# Mutating a nanobody against a CdiI immunity protein

The target was a CdiI immunity protein domain-containing protein from Nocardioides, or possibly one domain of it.

Target sequence: METRALRHFMGAYLHQDFDLVGSVEDNLALFVRQSPALAAALSDEVADLLAHPFTDGELERLLDEMGCEASPPVGKTYRDWLTQIADRVRRTTA

Starting nanobody: QVQLVESGGGLVQAGGSLRLSCAASGSIFSLNSMGWYRQAPGKQRELVATIIYGVVTVYADSVKGRFTISRDNAKNTVYLQMNSLKPEDTAVYYCRHRDYYPGYSDDYWGQGTQVTVSS

The two are predicted to dock like this:
């Protein structure tokens, strides 16, 4: 399972200072602008990750291990949140 | 490891100007932030201004329009132009450099430089 783009986004953009840039969406837009080839792989990596039967708690731990300091909006699961991120990347790299 | 060299602090009259500089050297990762925090006596250290990834500028509300942060990416040097200084800007100003690696980050602080604004 390839996670290079996912690890880069989670660790190098969604770090403990991510909210100085803005929202998760603002950080995603910056990642796409700065590393377009790597960002283009993100949606496929998320799709592959979500094809596994990970629980929400397992997804949380995986992203935390990648260095993610952001969390889903209230009422959304990690699975929903990752799906939204992948959808947004797909729209911005189409 | 990263070393930070700060300069430019001092005593200045209210309404005056100062320019701070901070040069980073050593093993610097391409995804980083550099900027300035300040701490007045008896207060917590607070963000003043920072540049994230060499491109995104962030300012505290209290300094917007008066302070300008800039960066020479080739020299890994950040500058803080402080205009229209007020007595409430009196503090020790610390350079901060953070490297953001996939999976972890490093955090470096300068020794601090005193800025004193007299009325």
């Amino acid at each position: 399972m390839e996670t290079r783009a996912l690890r880069h986004f989670m660790g190098a953009y969604l770090h403990q200072d991510f909210d100085l840039v803005g929202s998760v969406e603002d950080n995603l837009a910056l990642f796409v602008r700065q590393s377009p080839a790597l960002a283009a792989a993100l949606s496929d990596e998320v799709a592959d990750l979500l094809a596994h039967p990970f629980t929400d708690g397992e997804l949380e731990r995986l992203l935390d291990e990648m260095g993610c300091e952001a969390s889903p909006p209230v009422g959304k699961t990690y699975r929903d949140w990752l799906t939204q991120i992948a959808d947004r990347v797909r729209r911005t790299t189409a | 490891q990263v070393q930070l060299v700060e300069s430019g602090g001092g005593l200045v009259q209210a309404g005056g100007s100062l320019r701070l500089s901070c040069a980073a050297s050593g093993s610097i990762f391409s995804l980083n932030s550099m900027g300035w925090y300040r701490q007045a006596p008896g207060k917590q250290r607070e963000l003043v201004a920072t540049i994230i990834y060499g491109v995104v500028t962030v300012y505290a509300d209290s300094v917007k329009g008066r302070f300008t942060i800039s960066r020479d990416n080739a020299k890994n040097t950040v500058y803080l132009q402080m205009n229209s200084l007020k007595p409430e800007d009196t503090a020790v100003y610390y350079c901060r450099h953070r490297d953001y690696y996939p999976g972890y980050s490093d955090d470096y602080w300068g020794q601090g430089t005193q800025v004193t604004v007299s009325s």

Numbering runs sequentially along each chain, not by an antibody scheme. The target's site comprised a polar loop (His15, Gln16, Asp17), flanking helical residues such as Ala12, Tyr13, Leu20 and Leu30, and a stretch around Gly67. All structures and outcomes here were computed, with no binding measurements behind them.

Initially, the binder's Tyr53, in CDR2, lay against target Tyr13, Leu30 and Gln34 and hydrogen-bonded to His15 and the Ala12 backbone. In CDR3, Arg98 and Tyr100 both engaged target Asp17. Each trial mutated the running best, beginning with this nanobody.

## Trial 1: tyrosine 101 to alanine, tyrosine 104 to threonine

These mutations left predicted binding about the same and were not kept. Tyr101 had only grazed target Gly11 and Ala12, while Tyr104 and both replacements lacked stable contacts. Neither ring seemed important in this pose.

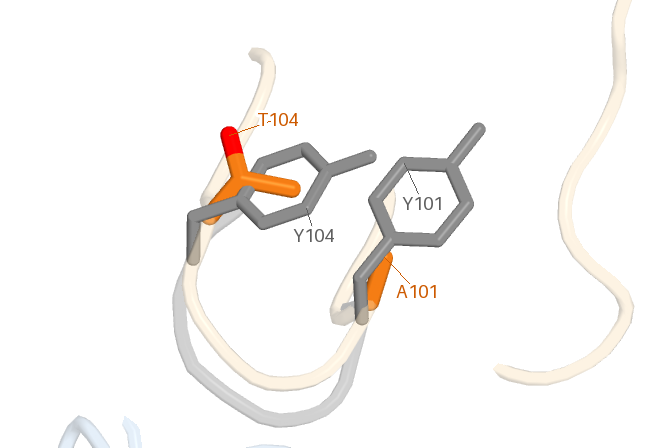
Tyrosine 101 to alanine and tyrosine 104 to threonine, with old side chains gray, new ones orange and no target residue (otherwise blue) near enough to draw. Only one of the repeated predictions is pictured each time, with dashes for its possible hydrogen bonds; the text counts only contacts that most of the models share.

## Trial 2: leucine 31 to isoleucine, tyrosine 104 to threonine, aspartate 106 to glutamate

This variant was predicted to bind more weakly, and it could not be placed reliably on the target. Of the three original residues, only Leu31 had a steady partner, target Tyr13. Isoleucine branches nearer the backbone and may have fitted less well, but its effect was not isolated.

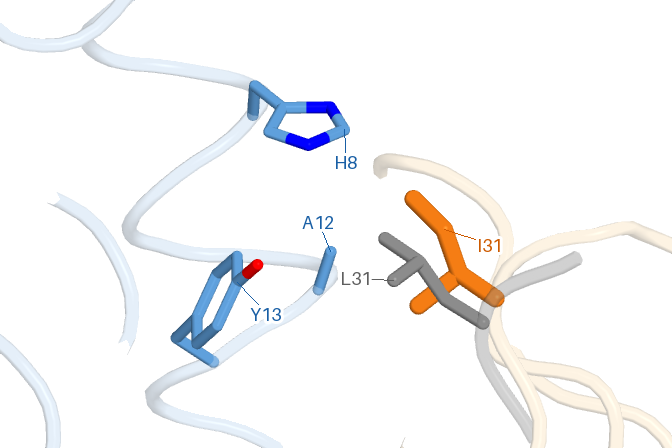
Leucine 31 to isoleucine, beside target His8, Ala12 and Tyr13.

## Trial 3: tyrosine 100 to arginine, tyrosine 101 to glutamine

By the model, this pair made binding less likely. Tyr100 had rested against target Ala12, His15 and Asp17, hydrogen-bonding to the last. Flexible arginine might pair with aspartate yet lose the ring's packing, although no dependable pose emerged to show this.

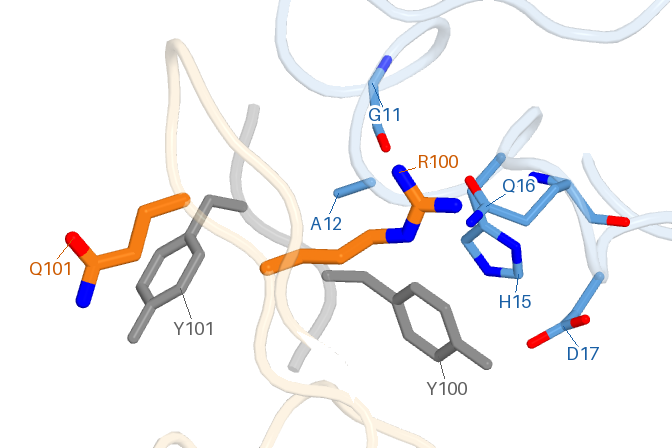
Tyrosine 100 to arginine and tyrosine 101 to glutamine, overlaid on the earlier pose near target Ala12, His15 and Asp17.

## Trial 4: leucine 31 to valine, tyrosine 53 to glycine, tyrosine 100 to tryptophan

Weaker binding was predicted for this combination, and its pose was uncertain. Glycine removed the ring that had covered target Tyr13, Leu30 and Gln34, valine shortened another partner of Tyr13, and tryptophan offered target Asp17 no hydroxyl. Any of these could have contributed.

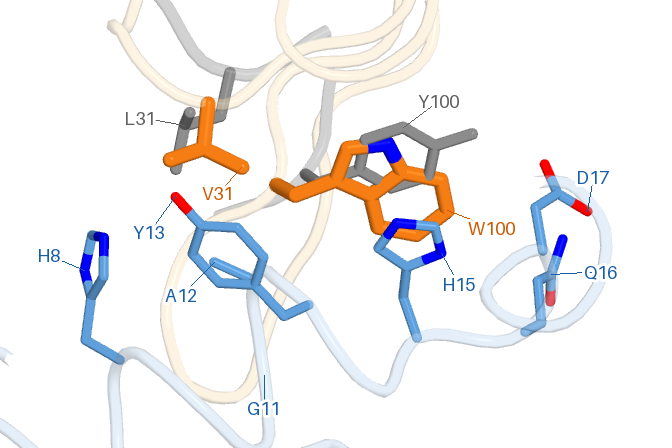
Tyrosine 100 to tryptophan and leucine 31 to valine, near target Ala12, Tyr13, His15 and Asp17.

## Trial 5: arginine 98 to glutamate

The charge reversal was predicted to weaken binding, leaving no trustworthy pose. Arg98 had lain against target Gln16 and formed a salt bridge with Asp17. Glutamate probably replaced that attraction with repulsion.

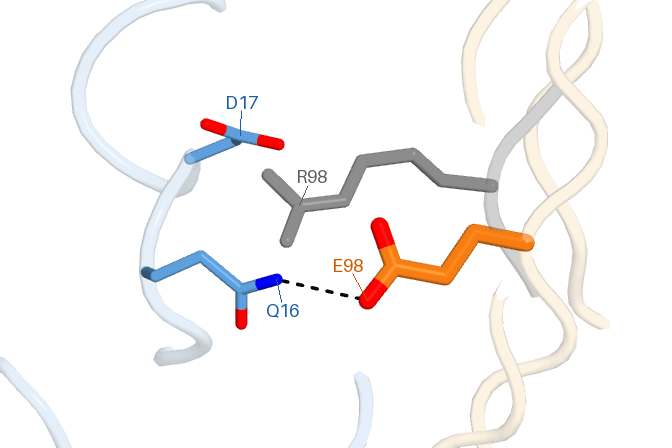
Arginine 98 to glutamate, beside target Gln16 and Asp17.

## Trial 6: phenylalanine 29 to serine, tyrosine 104 to glycine

With these mutations, the model judged binding less likely and found no convincing pose. Neither original residue had touched the target consistently, so the contacts did not explain the loss.

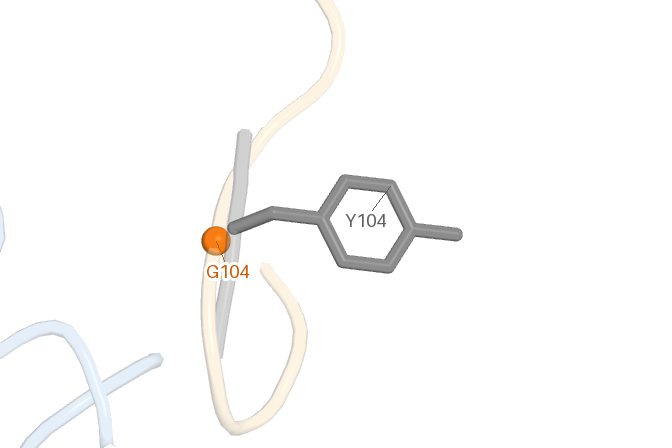
Tyrosine 104 to glycine, with no target residue in drawing range.

## Trial 7: tyrosine 53 to proline, glycine 54 to methionine, serine 105 to alanine

This variant was predicted to bind far more tightly and became the running best. The pose shifted. Where Gly54 had lacked a partner, Met54 lay across target His8, Ala12 and Tyr13, with a backbone hydrogen bond to Gln34. Pro53 met target His15, and Ala105 settled against target Gln16, which serine had only brushed.

Elsewhere, binder Ile52, Val56 and Tyr100 gained contacts with target His15, Val21 and Gln16 respectively, while binder Leu31, Ile52 and Tyr100 lost those with target Tyr13, Val21 and Ala12. Methionine's flexible, nonpolar chain plausibly took over the helical surface from tyrosine, but the gain belonged to the three mutations together.

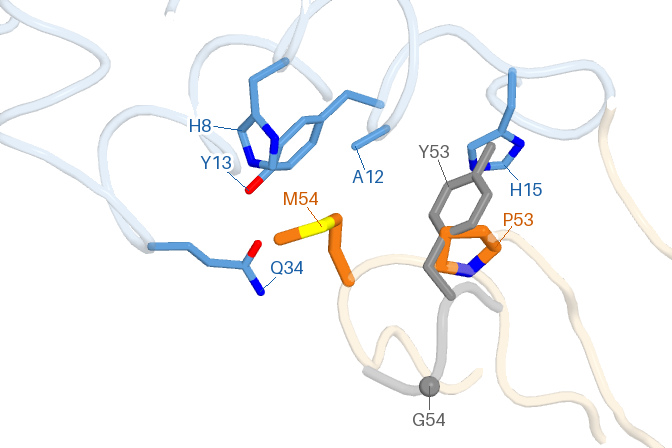
Tyrosine 53 to proline and glycine 54 to methionine, with the old binder overlaid on the new pose near target His8, Ala12, Tyr13, His15 and Gln34.

## Trial 8: tyrosine 100 to isoleucine

Isoleucine here made binding much less likely, by the model, and left the pose unresolved. Tyr100 had spanned target His15, Gln16 and Asp17 and hydrogen-bonded to the aspartate. A shorter, purely nonpolar side chain presumably could not serve this polar loop.

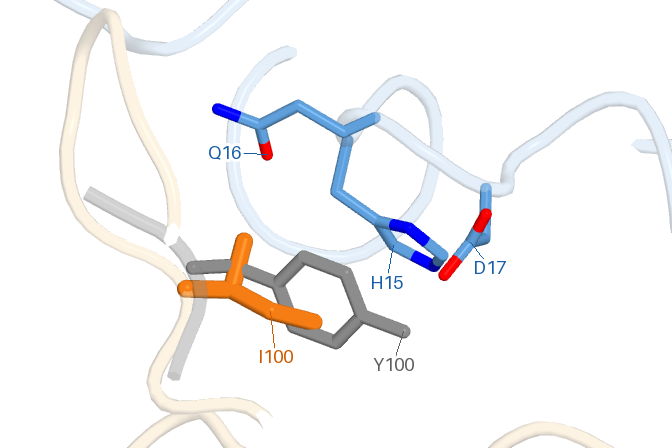
Tyrosine 100 to isoleucine, overlaid on the earlier pose beside target His15, Gln16 and Asp17.

## Trial 9: valine 56 to isoleucine, threonine 57 to leucine, tyrosine 101 to alanine

Together these were predicted to weaken binding greatly. Yet Ile56 retained target Val21 and added Leu30, Ala101 kept the backbone hydrogen bond to target Gln16, and position 57 still had no steady partner. The contacts offered no clear reason for the decline.

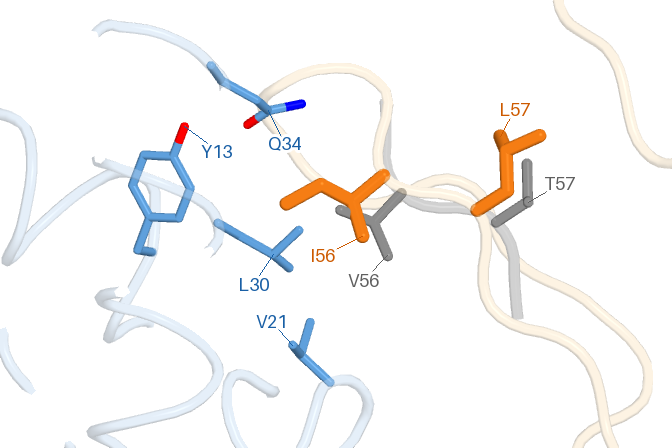
Valine 56 to isoleucine and threonine 57 to leucine, near target Tyr13, Val21, Leu30 and Gln34.

## Trial 10: arginine 98 to serine

The serine variant was predicted to bind much more weakly. A hydrogen bond to target Gln16 replaced the salt bridge to Asp17. Binder Ser33 and Arg96 engaged that aspartate instead, but binder Pro53, Val56 and Tyr101 lost contacts. As in trial 5, arginine's charge and reach at position 98 appeared hard to replace.

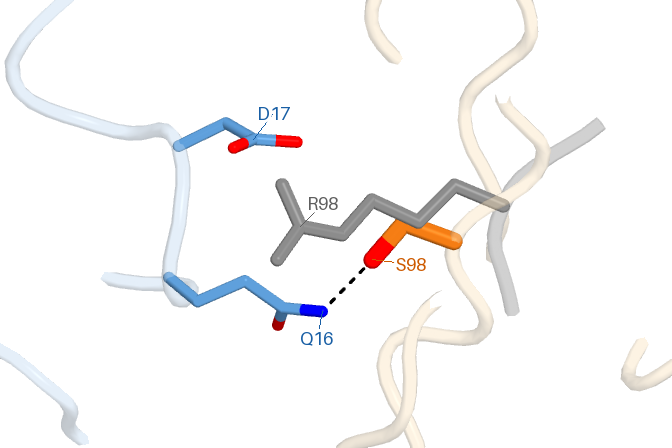
Arginine 98 to serine, beside target Gln16 and Asp17.

## Trial 11: proline 53 to alanine, tyrosine 100 to phenylalanine

The model found this variant far less likely to bind and could not position it reliably. Phenylalanine kept the ring but lacked a hydroxyl for target Asp17, while alanine offered target His15 less surface than proline. Either loss might have mattered.

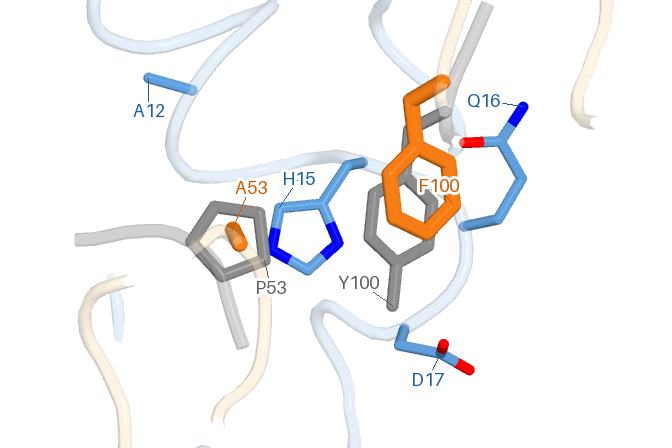
Tyrosine 100 to phenylalanine and proline 53 to alanine, overlaid on the earlier pose near target Ala12, His15, Gln16 and Asp17.

## Trial 12: phenylalanine 29 to serine, threonine 57 to leucine

Tighter binding was predicted for this pair, and both were carried forward. Neither position contacted the target steadily before or after, leaving the gain unexplained. Each mutation had appeared in a losing combination, showing how little a group's outcome says about one member.

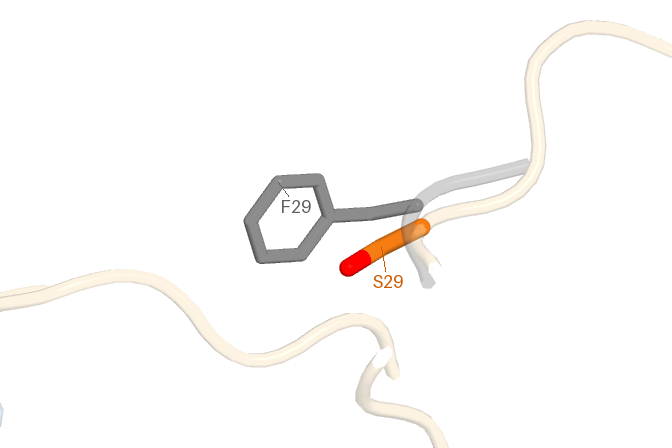
Phenylalanine 29 to serine, with no target residue close enough to show.

## Trial 13: tyrosine 101 to alanine

Alone, this mutation was predicted to make binding far weaker. Position 101 lost its backbone hydrogen bond to target Gln16, and binder Pro102, Gly103 and Tyr104 lost contacts with target Gly67, Glu69 and Gln16 respectively. The ring may have supported CDR3's shape. Any such role depended on context, since alanine was tolerated in trial 1 and kept the backbone bond in trial 9.

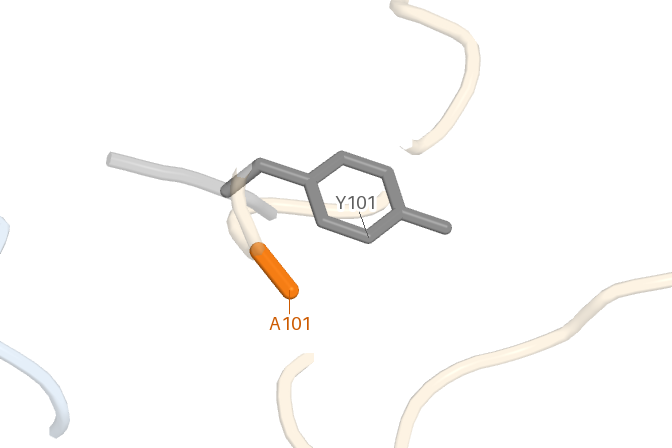
Tyrosine 101 to alanine, with no target residue near enough to draw.

## Trial 14: leucine 31 to phenylalanine, tyrosine 101 to glutamate, glycine 103 to leucine

This set was predicted to bind much more weakly. Phe31 retained target Ala12 and added His15, but positions 101 and 103 lost their backbone hydrogen bonds to target Gln16 and Glu69. Binder Pro102, Tyr104 and Ala105 also lost contacts. Disruption of CDR3 probably outweighed the added packing.

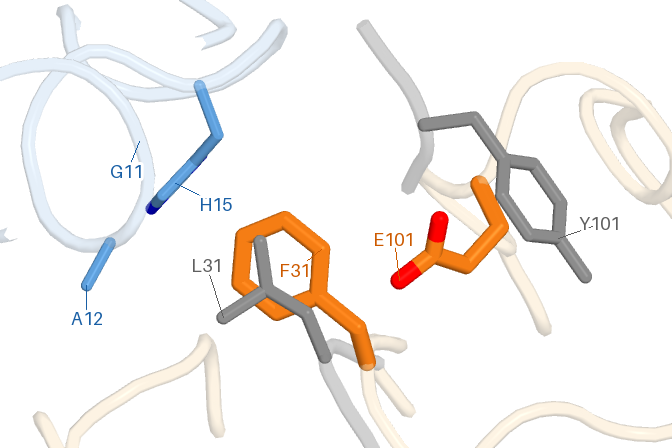
Leucine 31 to phenylalanine and tyrosine 101 to glutamate, near target Gly11, Ala12 and His15.

## Trial 15: leucine 31 to lysine, threonine 50 to isoleucine, proline 53 to histidine

These mutations made binding far less likely in the model, with no credible pose. Leu31 had touched target Ala12, Pro53 had met target His15, and Thr50 had skimmed target Leu20. Charge beside a nonpolar patch and crowding at the target histidine were both possible causes.

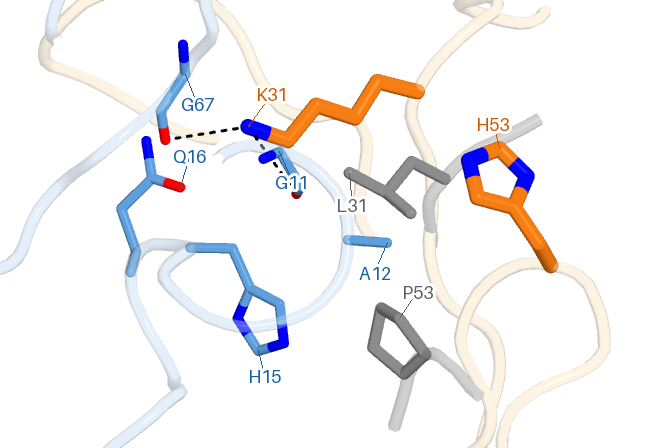
Leucine 31 to lysine and proline 53 to histidine, near target Ala12, His15, Gln16 and Gly67.

## Trial 16: isoleucine 52 to leucine

The leucine variant was predicted to bind more tightly and became the running best. In the preceding best, Ile52 had touched only target Leu20, whereas Leu52 also reached His15. Binder Val56 and Val58 gained contacts with target Leu30 and Leu20 respectively. Moving the branch farther from the backbone apparently improved the fit without adding bulk.

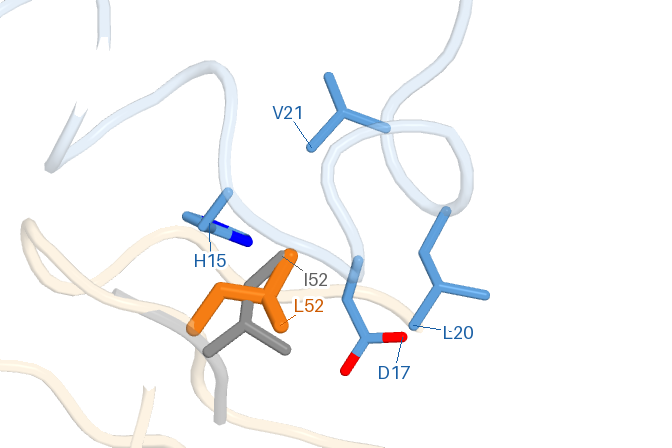
Isoleucine 52 to leucine, among target His15, Asp17, Leu20 and Val21.

## The resulting design and the target's preferences

The overall best combined Ser29, Leu52, Pro53, Met54, Leu57 and Ala105. It had a confidently modelled interface and was predicted to bind far more tightly than the starting nanobody.

Final sequence: QVQLVESGGGLVQAGGSLRLSCAASGSISSLNSMGWYRQAPGKQRELVATILPMVVLVYADSVKGRFTISRDNAKNTVYLQMNSLKPEDTAVYYCRHRDYYPGYADDYWGQGTQVTVSS

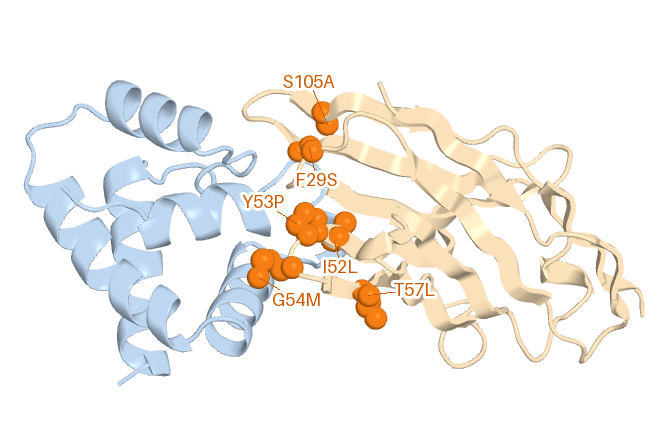
The final complex, with the target pale blue, the binder pale orange and side chains differing from the start as orange spheres.

The predictions favored nonpolar side chains in CDR2: Leu52 and Pro53 against target His15, Met54 across target His8, Ala12 and Tyr13, and valines 56 and 58 against target Leu30 and Leu20. Binder Leu31 covered target Ala12, though its replacements were never tested alone.

In CDR3, they favored the positive charge of Arg98 and the hydroxyl-bearing ring of Tyr100 at target Asp17, with Tyr101 retained in a loop whose backbone bonded to target Gln16 and Glu69. They argued against removing or reversing the charge at 98, replacing Tyr100, or disturbing that loop, even when new contacts appeared elsewhere.